Varying a helical minibinder against a Campylobacter DUF2262 protein

A tyrosine stands out from a strand of the target, a DUF2262 domain-containing protein from Campylobacter, and meets two oppositely charged binder residues: an arginine lies against it while an aspartate hydrogen-bonds to it.

Target sequence: MTLKFGELEKVAVDDGFIWYAETGLKSENFGQVPFCLVSTDRADVDDETALLADRIASDIDQHIKEALVFLKDELRRGCFLSKDELSLLDVPVCELPFSSPQCTFYAGDKQWLMRFAEGELDICEPYGIGVIFEGEKPLCLENLELSSEC

Starting binder: SMERLRRLIFDLDSMIIVFEKEWERRDDAAEEGPTEYELRRFIAVVEKLTEILELDLKLEAAAQ

Modelled complex:
């Protein structure tokens, strides 16, 4: 399938399809950003999800910044971190201990995931830490070990 | 819920694809292969995917 920012390669998997951008997106601060859409129940991505993905891709650095701000605020608010780990968040946004951002969109869903595959906090092991967005608004954390309600 | 479980499966699958595509790129470019840290993360993702797939099958069987 083709989006405004580029072409996605379709891959069949056991339970559906994955469309991935071979080169990903380019971020000024993070380099290559893997970018994919997934589906469990359809062979094609709907127009609404495709438009959302294009909007996020066109302004990827802003959305990474928003994800980092949200992640910092939510981790400070919750009981996820030790006192030493909390001090690691007392830095400018671009120096926060999260890296390797990736985007995943779900066909037919307004929610999507920005996951930082690497980070210097225990909660980031081994899968990284994610922020679930609805449209352009961050909603909640996703860690694959701890379920969160959105 | 079954929707959340399915989403987790695809999140884990997408992570595996990202690892595999990067390692394929390195191999094509004659660069060094995966580090020990990268392999450990890849193995953790695969193990988690297996766990979630098993849970998904159990939940499907229970819903008949």

Every structure and outcome here is computed, and none comes from an assay. Each mutant is compared with the baseline, the best design so far.

Modeling suggests that, upon A44→F, the binder loses affinity. A44, in helix 2, rests against target P126, and the mutant has no reliable predicted placement. A phenyl ring may be too large for the space.

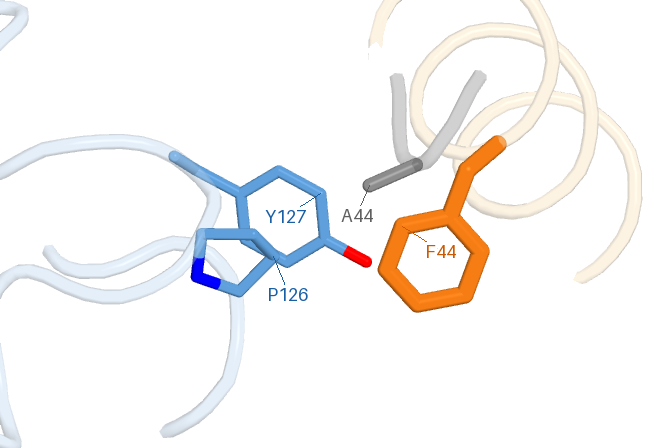
A44→F overlaid on the earlier pose near target P126 and Y127, with the old side chain gray, the new one orange and target residues blue. Each close-up shows one of several predicted models, with close polar atoms joined by dashes; the discussion ignores those that don't recur across predictions.

Following I17→W and V18→T, the target is expected to be bound less well. In helix 1, I17 touches target I18 and Y20, while V18 touches target P34 and Q102. The mutant's placement is uncertain, and either added bulk or added polarity could be responsible.

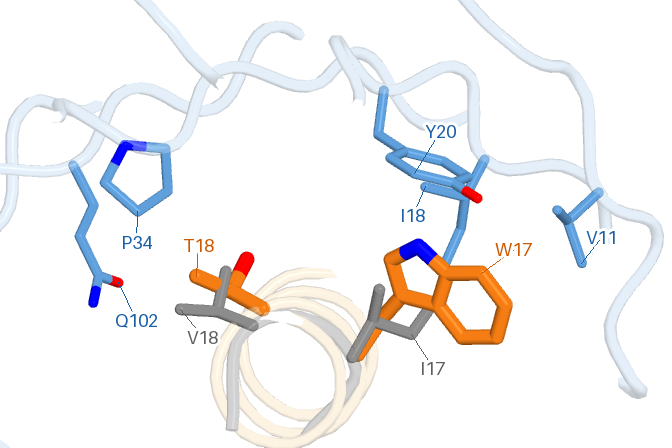
I17→W and V18→T with target I18, Y20, P34 and Q102.

In the model, R4→S makes the binder stickier. Serine gives up a helix 1 salt bridge to target E142 and finds no lasting partner. Elsewhere, binder D13 and S14 come to rest on target V13 and C36, and binder R41 no longer crowds the like-charged target R115. The benefit may therefore be indirect. This mutant becomes the baseline.

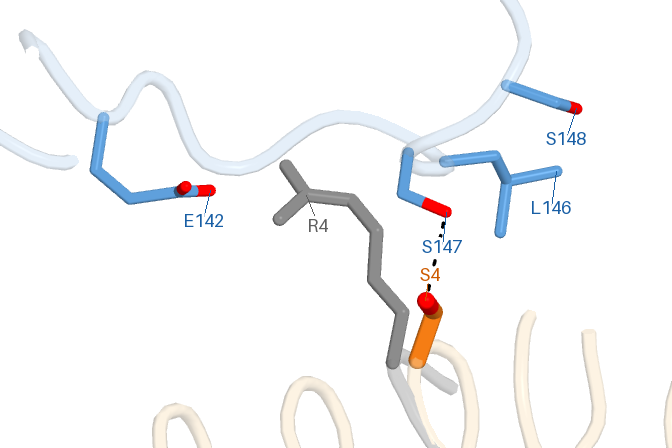
R4→S with target E142, L146 and S148.

Together, R6→L and R7→K appear to compromise predicted binding severely. In helix 1, R6 touches target T40, while R7 lies against target Y106 and forms a salt bridge with target D109. No dependable complex emerges, and this pair alone cannot show which mutation matters.

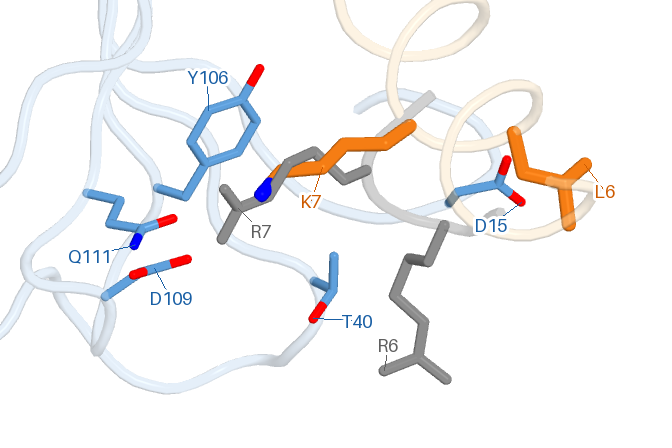
R6→L and R7→K with target T40, Y106 and D109.

R7→K alone is a probable impairment, and a large one. Lysine keeps the charge, yet the binder no longer docks convincingly. In this baseline, arginine's reach and flat tip may be needed to engage target Y106 and D109 together.

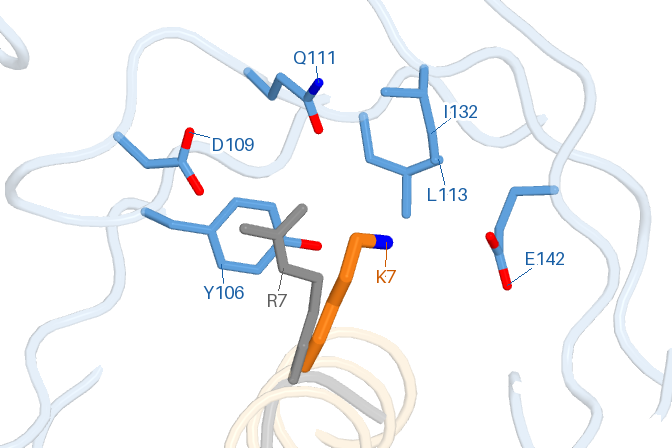
R7→K overlaid on the earlier pose near target Y106, D109 and Q111.

Modeling suggests that L49→A costs the binder much of its affinity. L49, in helix 2, only grazes target D14, so its contacts do not explain why the mutant lacks a clear placement. The leucine might support the binder's own fold.

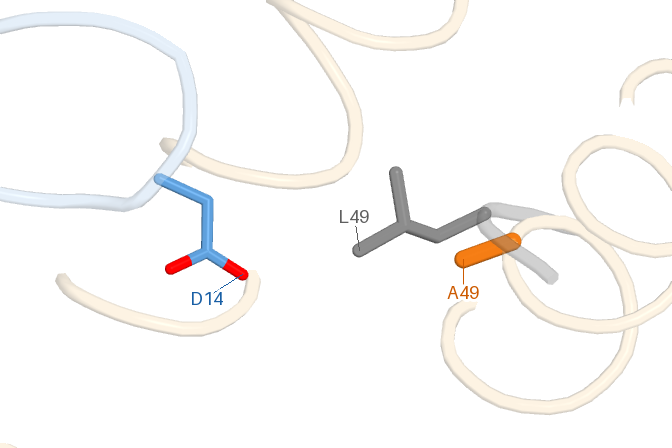
L49→A with target D14.

Following Y37→N and R41→L, binding is predicted to weaken. In helix 2, Y37 hydrogen-bonds to target E125, and R41 forms salt bridges with target E118 and E125 and hydrogen bonds to the target backbone at A117, C124 and P126. Asparagine holds no contact and leucine merely leans on target Y127, so this acidic loop probably misses its polar partners.

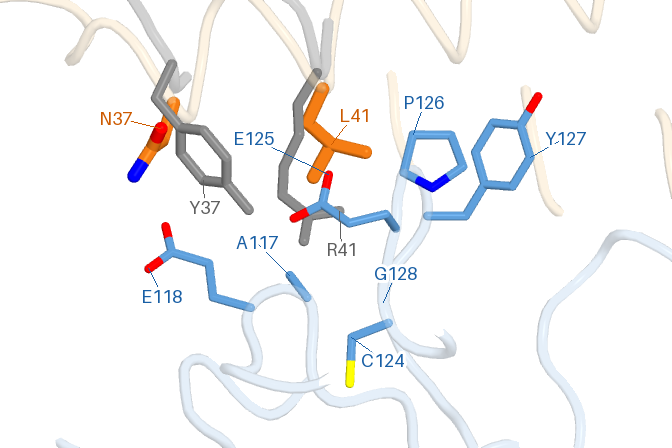
Y37→N and R41→L with target E118, E125, P126 and Y127.

In the model, L5→W and L55→M leave the binder about as sticky as before. Neither position, one in each helix, keeps steady contact with the target before or after, which may explain the tolerance. The baseline stays.

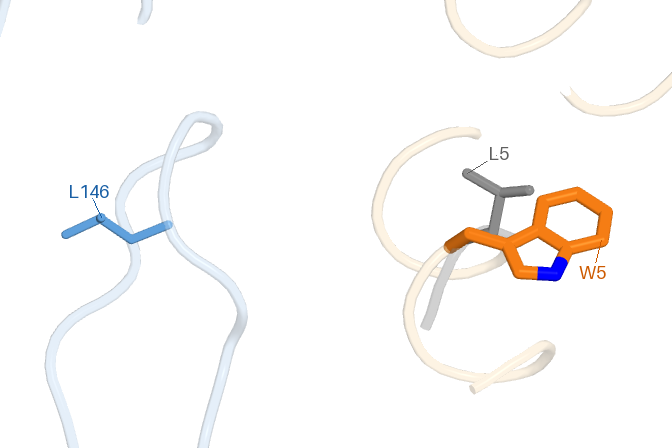
L5→W with target L146.

L53→R appears to boost predicted binding greatly. The helix 2 leucine sets a hydrocarbon against the acidic target D14, whereas arginine keeps that packing and adds a salt bridge. A close approach between binder D13 and target D14, both negative, also disappears. Charge matching is the likely reason, and R53 is carried forward.

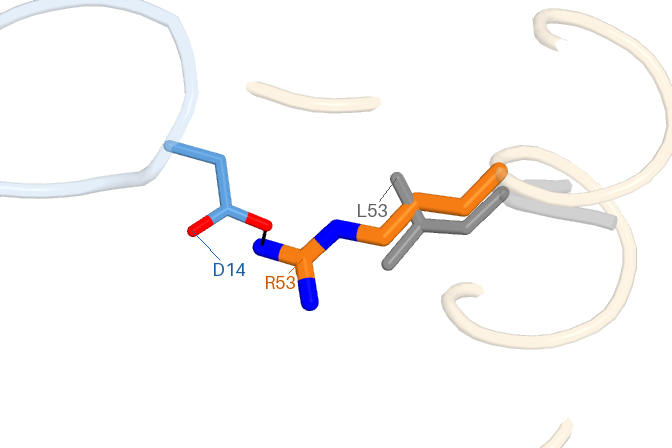
L53→R with target D14.

R7→K with I52→K is a probable severe impairment. The contacts of R7 with target Y106 and D109 are again at stake, while I52, in helix 2, has no regular target partner. Without a trustworthy pose, the two effects cannot be separated.

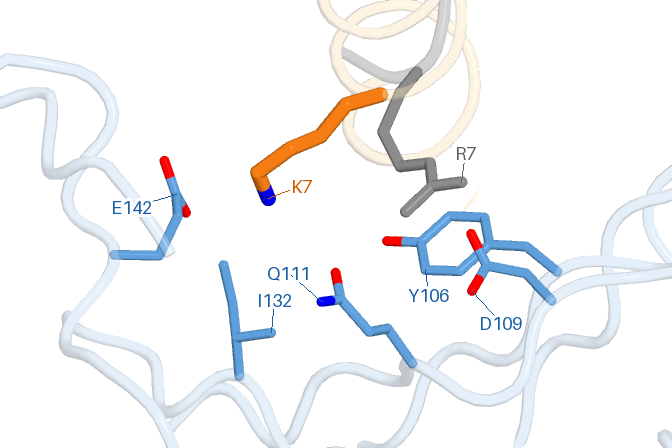
R7→K overlaid on the earlier pose near target Y106 and D109.

Modeling suggests that, upon R7→K and S14→F, the binder gains affinity. In helix 1, S14 touches only target C36, but phenylalanine spreads across target I18, P34, F35, C36 and Q102. K7 now preserves arginine's contacts with target Y106 and D109, and binder M2 joins the interface. The ring plausibly anchors the helix enough for lysine to serve, although S14→F is not tested alone. Both mutations enter the baseline.

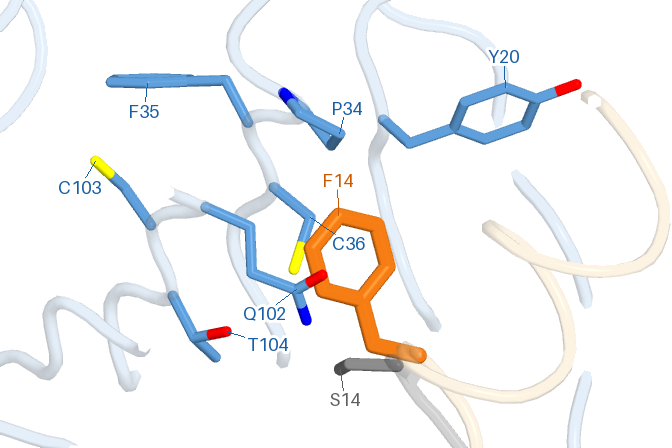
S14→F with target P34, F35, C36 and Q102.

Following D13→N and R41→Y, the target is expected to be bound far less well. Asparagine keeps the helix 1 contact with target V13 and removes a repulsion with target D15. Tyrosine rests on target P126 but lacks arginine's backbone hydrogen bonds and salt bridge to target E118, and binder M2 loses contacts too. Losing R41 seems the likelier cause, though it is not isolated.

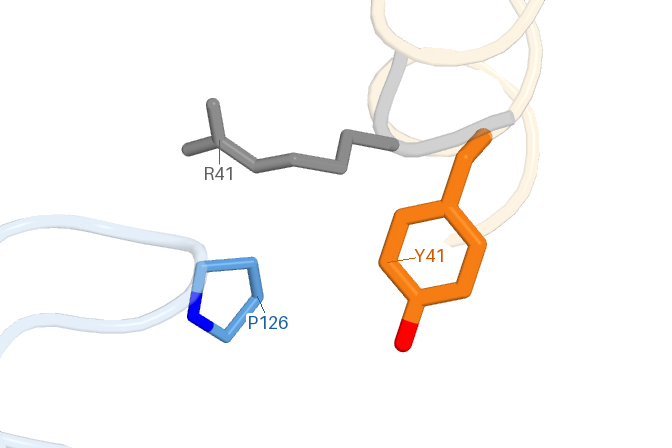
R41→Y near target P126, with the old binder overlaid on the new pose.

In the model, L8→F and D11→I make the binder less sticky. In helix 1, F8 keeps leucine's contact with target L144 and adds target Y127. I11 settles on target L113, R115 and L144, giving up aspartate's hydrogen bond to target Y106, while binder M2 again loses contacts. The added hydrophobic packing apparently does not cover these losses.

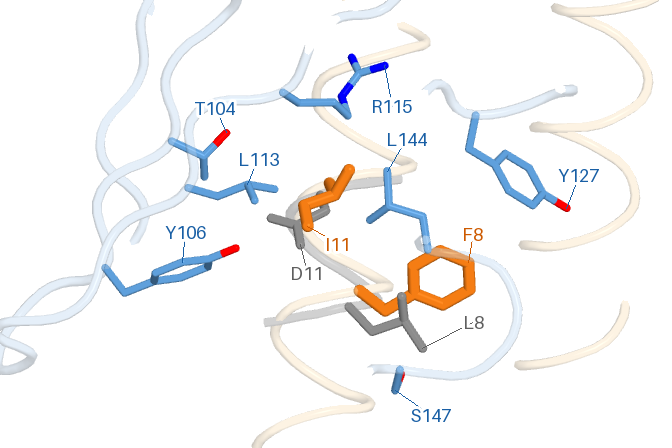
L8→F and D11→I with target Y106, L113, R115, Y127 and L144.

R6→L appears neutral for predicted binding. A salt bridge to target D15 becomes simple packing on the same residue, suggesting that this charge pair contributes little here. The baseline keeps R6.

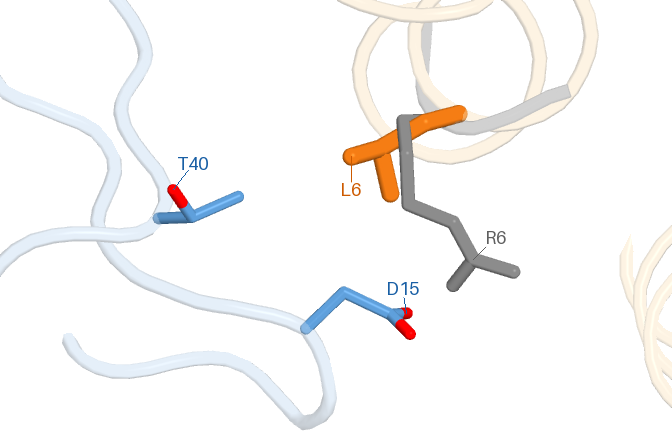
R6→L with target D15 and T40.

S1→Y with F14→N is a probable major impairment. At the binder's N-terminus, tyrosine loses serine's contact with target D109. N14 still touches target I18 and C36 and hydrogen-bonds to target T104, but lets go of target P34, F35 and Q102. This fits an anchoring role for the ring, although either mutation could contribute.

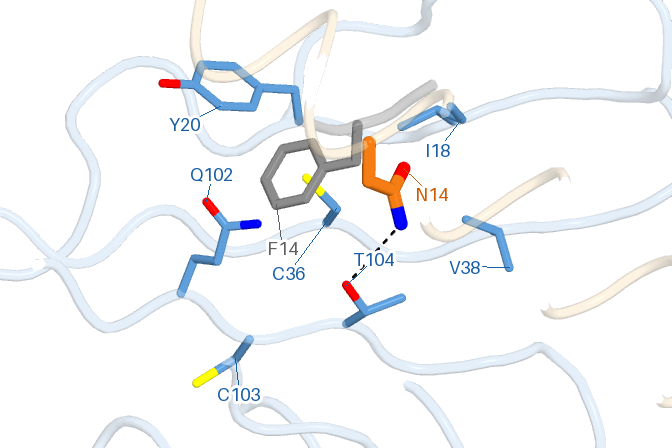
F14→N with target I18, C36, Q102 and T104.

Modeling suggests that, upon S4→R and L8→Q, the binder gains affinity. Where serine has no partner, R4 restores the salt bridge to target E142 and hydrogen-bonds to the backbone of target S148. Q8 keeps the packing on target L144 and also hydrogen-bonds to target E142, while binder D11 gains a salt bridge to target R115. Since removing R4 helps in the starting design, its value seems to depend on its surroundings. Both mutations are kept.

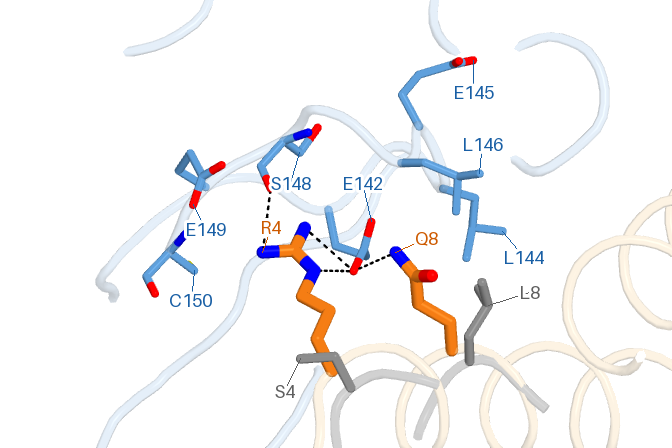
S4→R and L8→Q with target E142, L144 and S148.

Following Y37→R, the target is expected to be bound about as well as by the baseline. Tyrosine's hydrogen bond and packing with target E125 give way to salt bridges with target E118 and E125. The exchange looks even, perhaps because water competes for these charges, and Y37 stays.

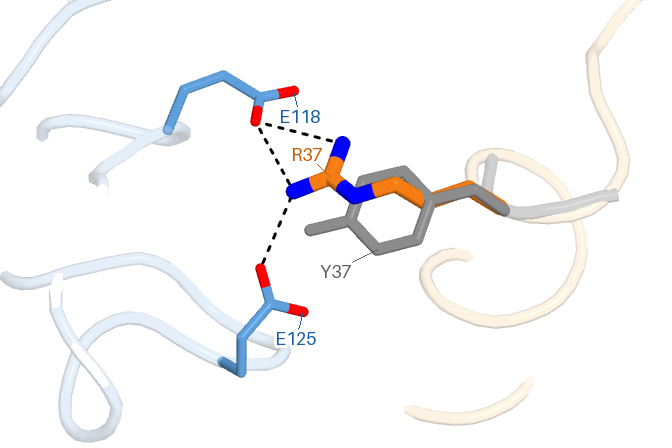
Y37→R with target E118 and E125.

The best design overall carries R7→K, L8→Q, S14→F and L53→R, with position 4 back at its original arginine. It is predicted to bind far better than the start, through a confidently modeled interface.

Final binder: SMERLRKQIFDLDFMIIVFEKEWERRDDAAEEGPTEYELRRFIAVVEKLTEIRELDLKLEAAAQ

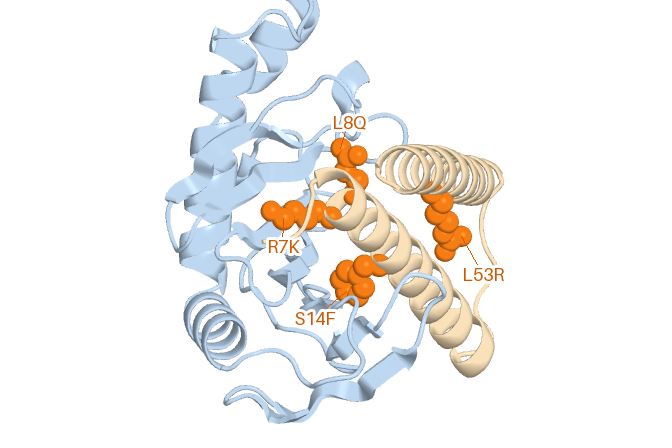
The final complex, with the target pale blue, the binder pale orange and side chains that differ from the start as orange spheres.

The predictions favor a binder that lays helix 1 across the target's strands, with aromatic rings in the middle: F10 on target I18 and V38, and F14 on target P34 through C36. Around these they favor polar partners: a positive residue at position 7 for target Y106 and D109, aspartate at 11 for target R115, and R4 together with Q8 for target E142. Lysine at 7 fares well only alongside F14.

On helix 2, the predictions favor arginines facing the acidic loops, with R53 at target D14 and D15, and R41 at target E118 and the nearby backbone. Position 37 accepts tyrosine or arginine, and positions 5, 6 and 55 tolerate the changes tried. The models argue against a bulky ring at 44 and against trimming L49. Less directly, since the evidence comes from paired mutations, they also discourage replacing D11, F14, R41 or the I17 and V18 pair.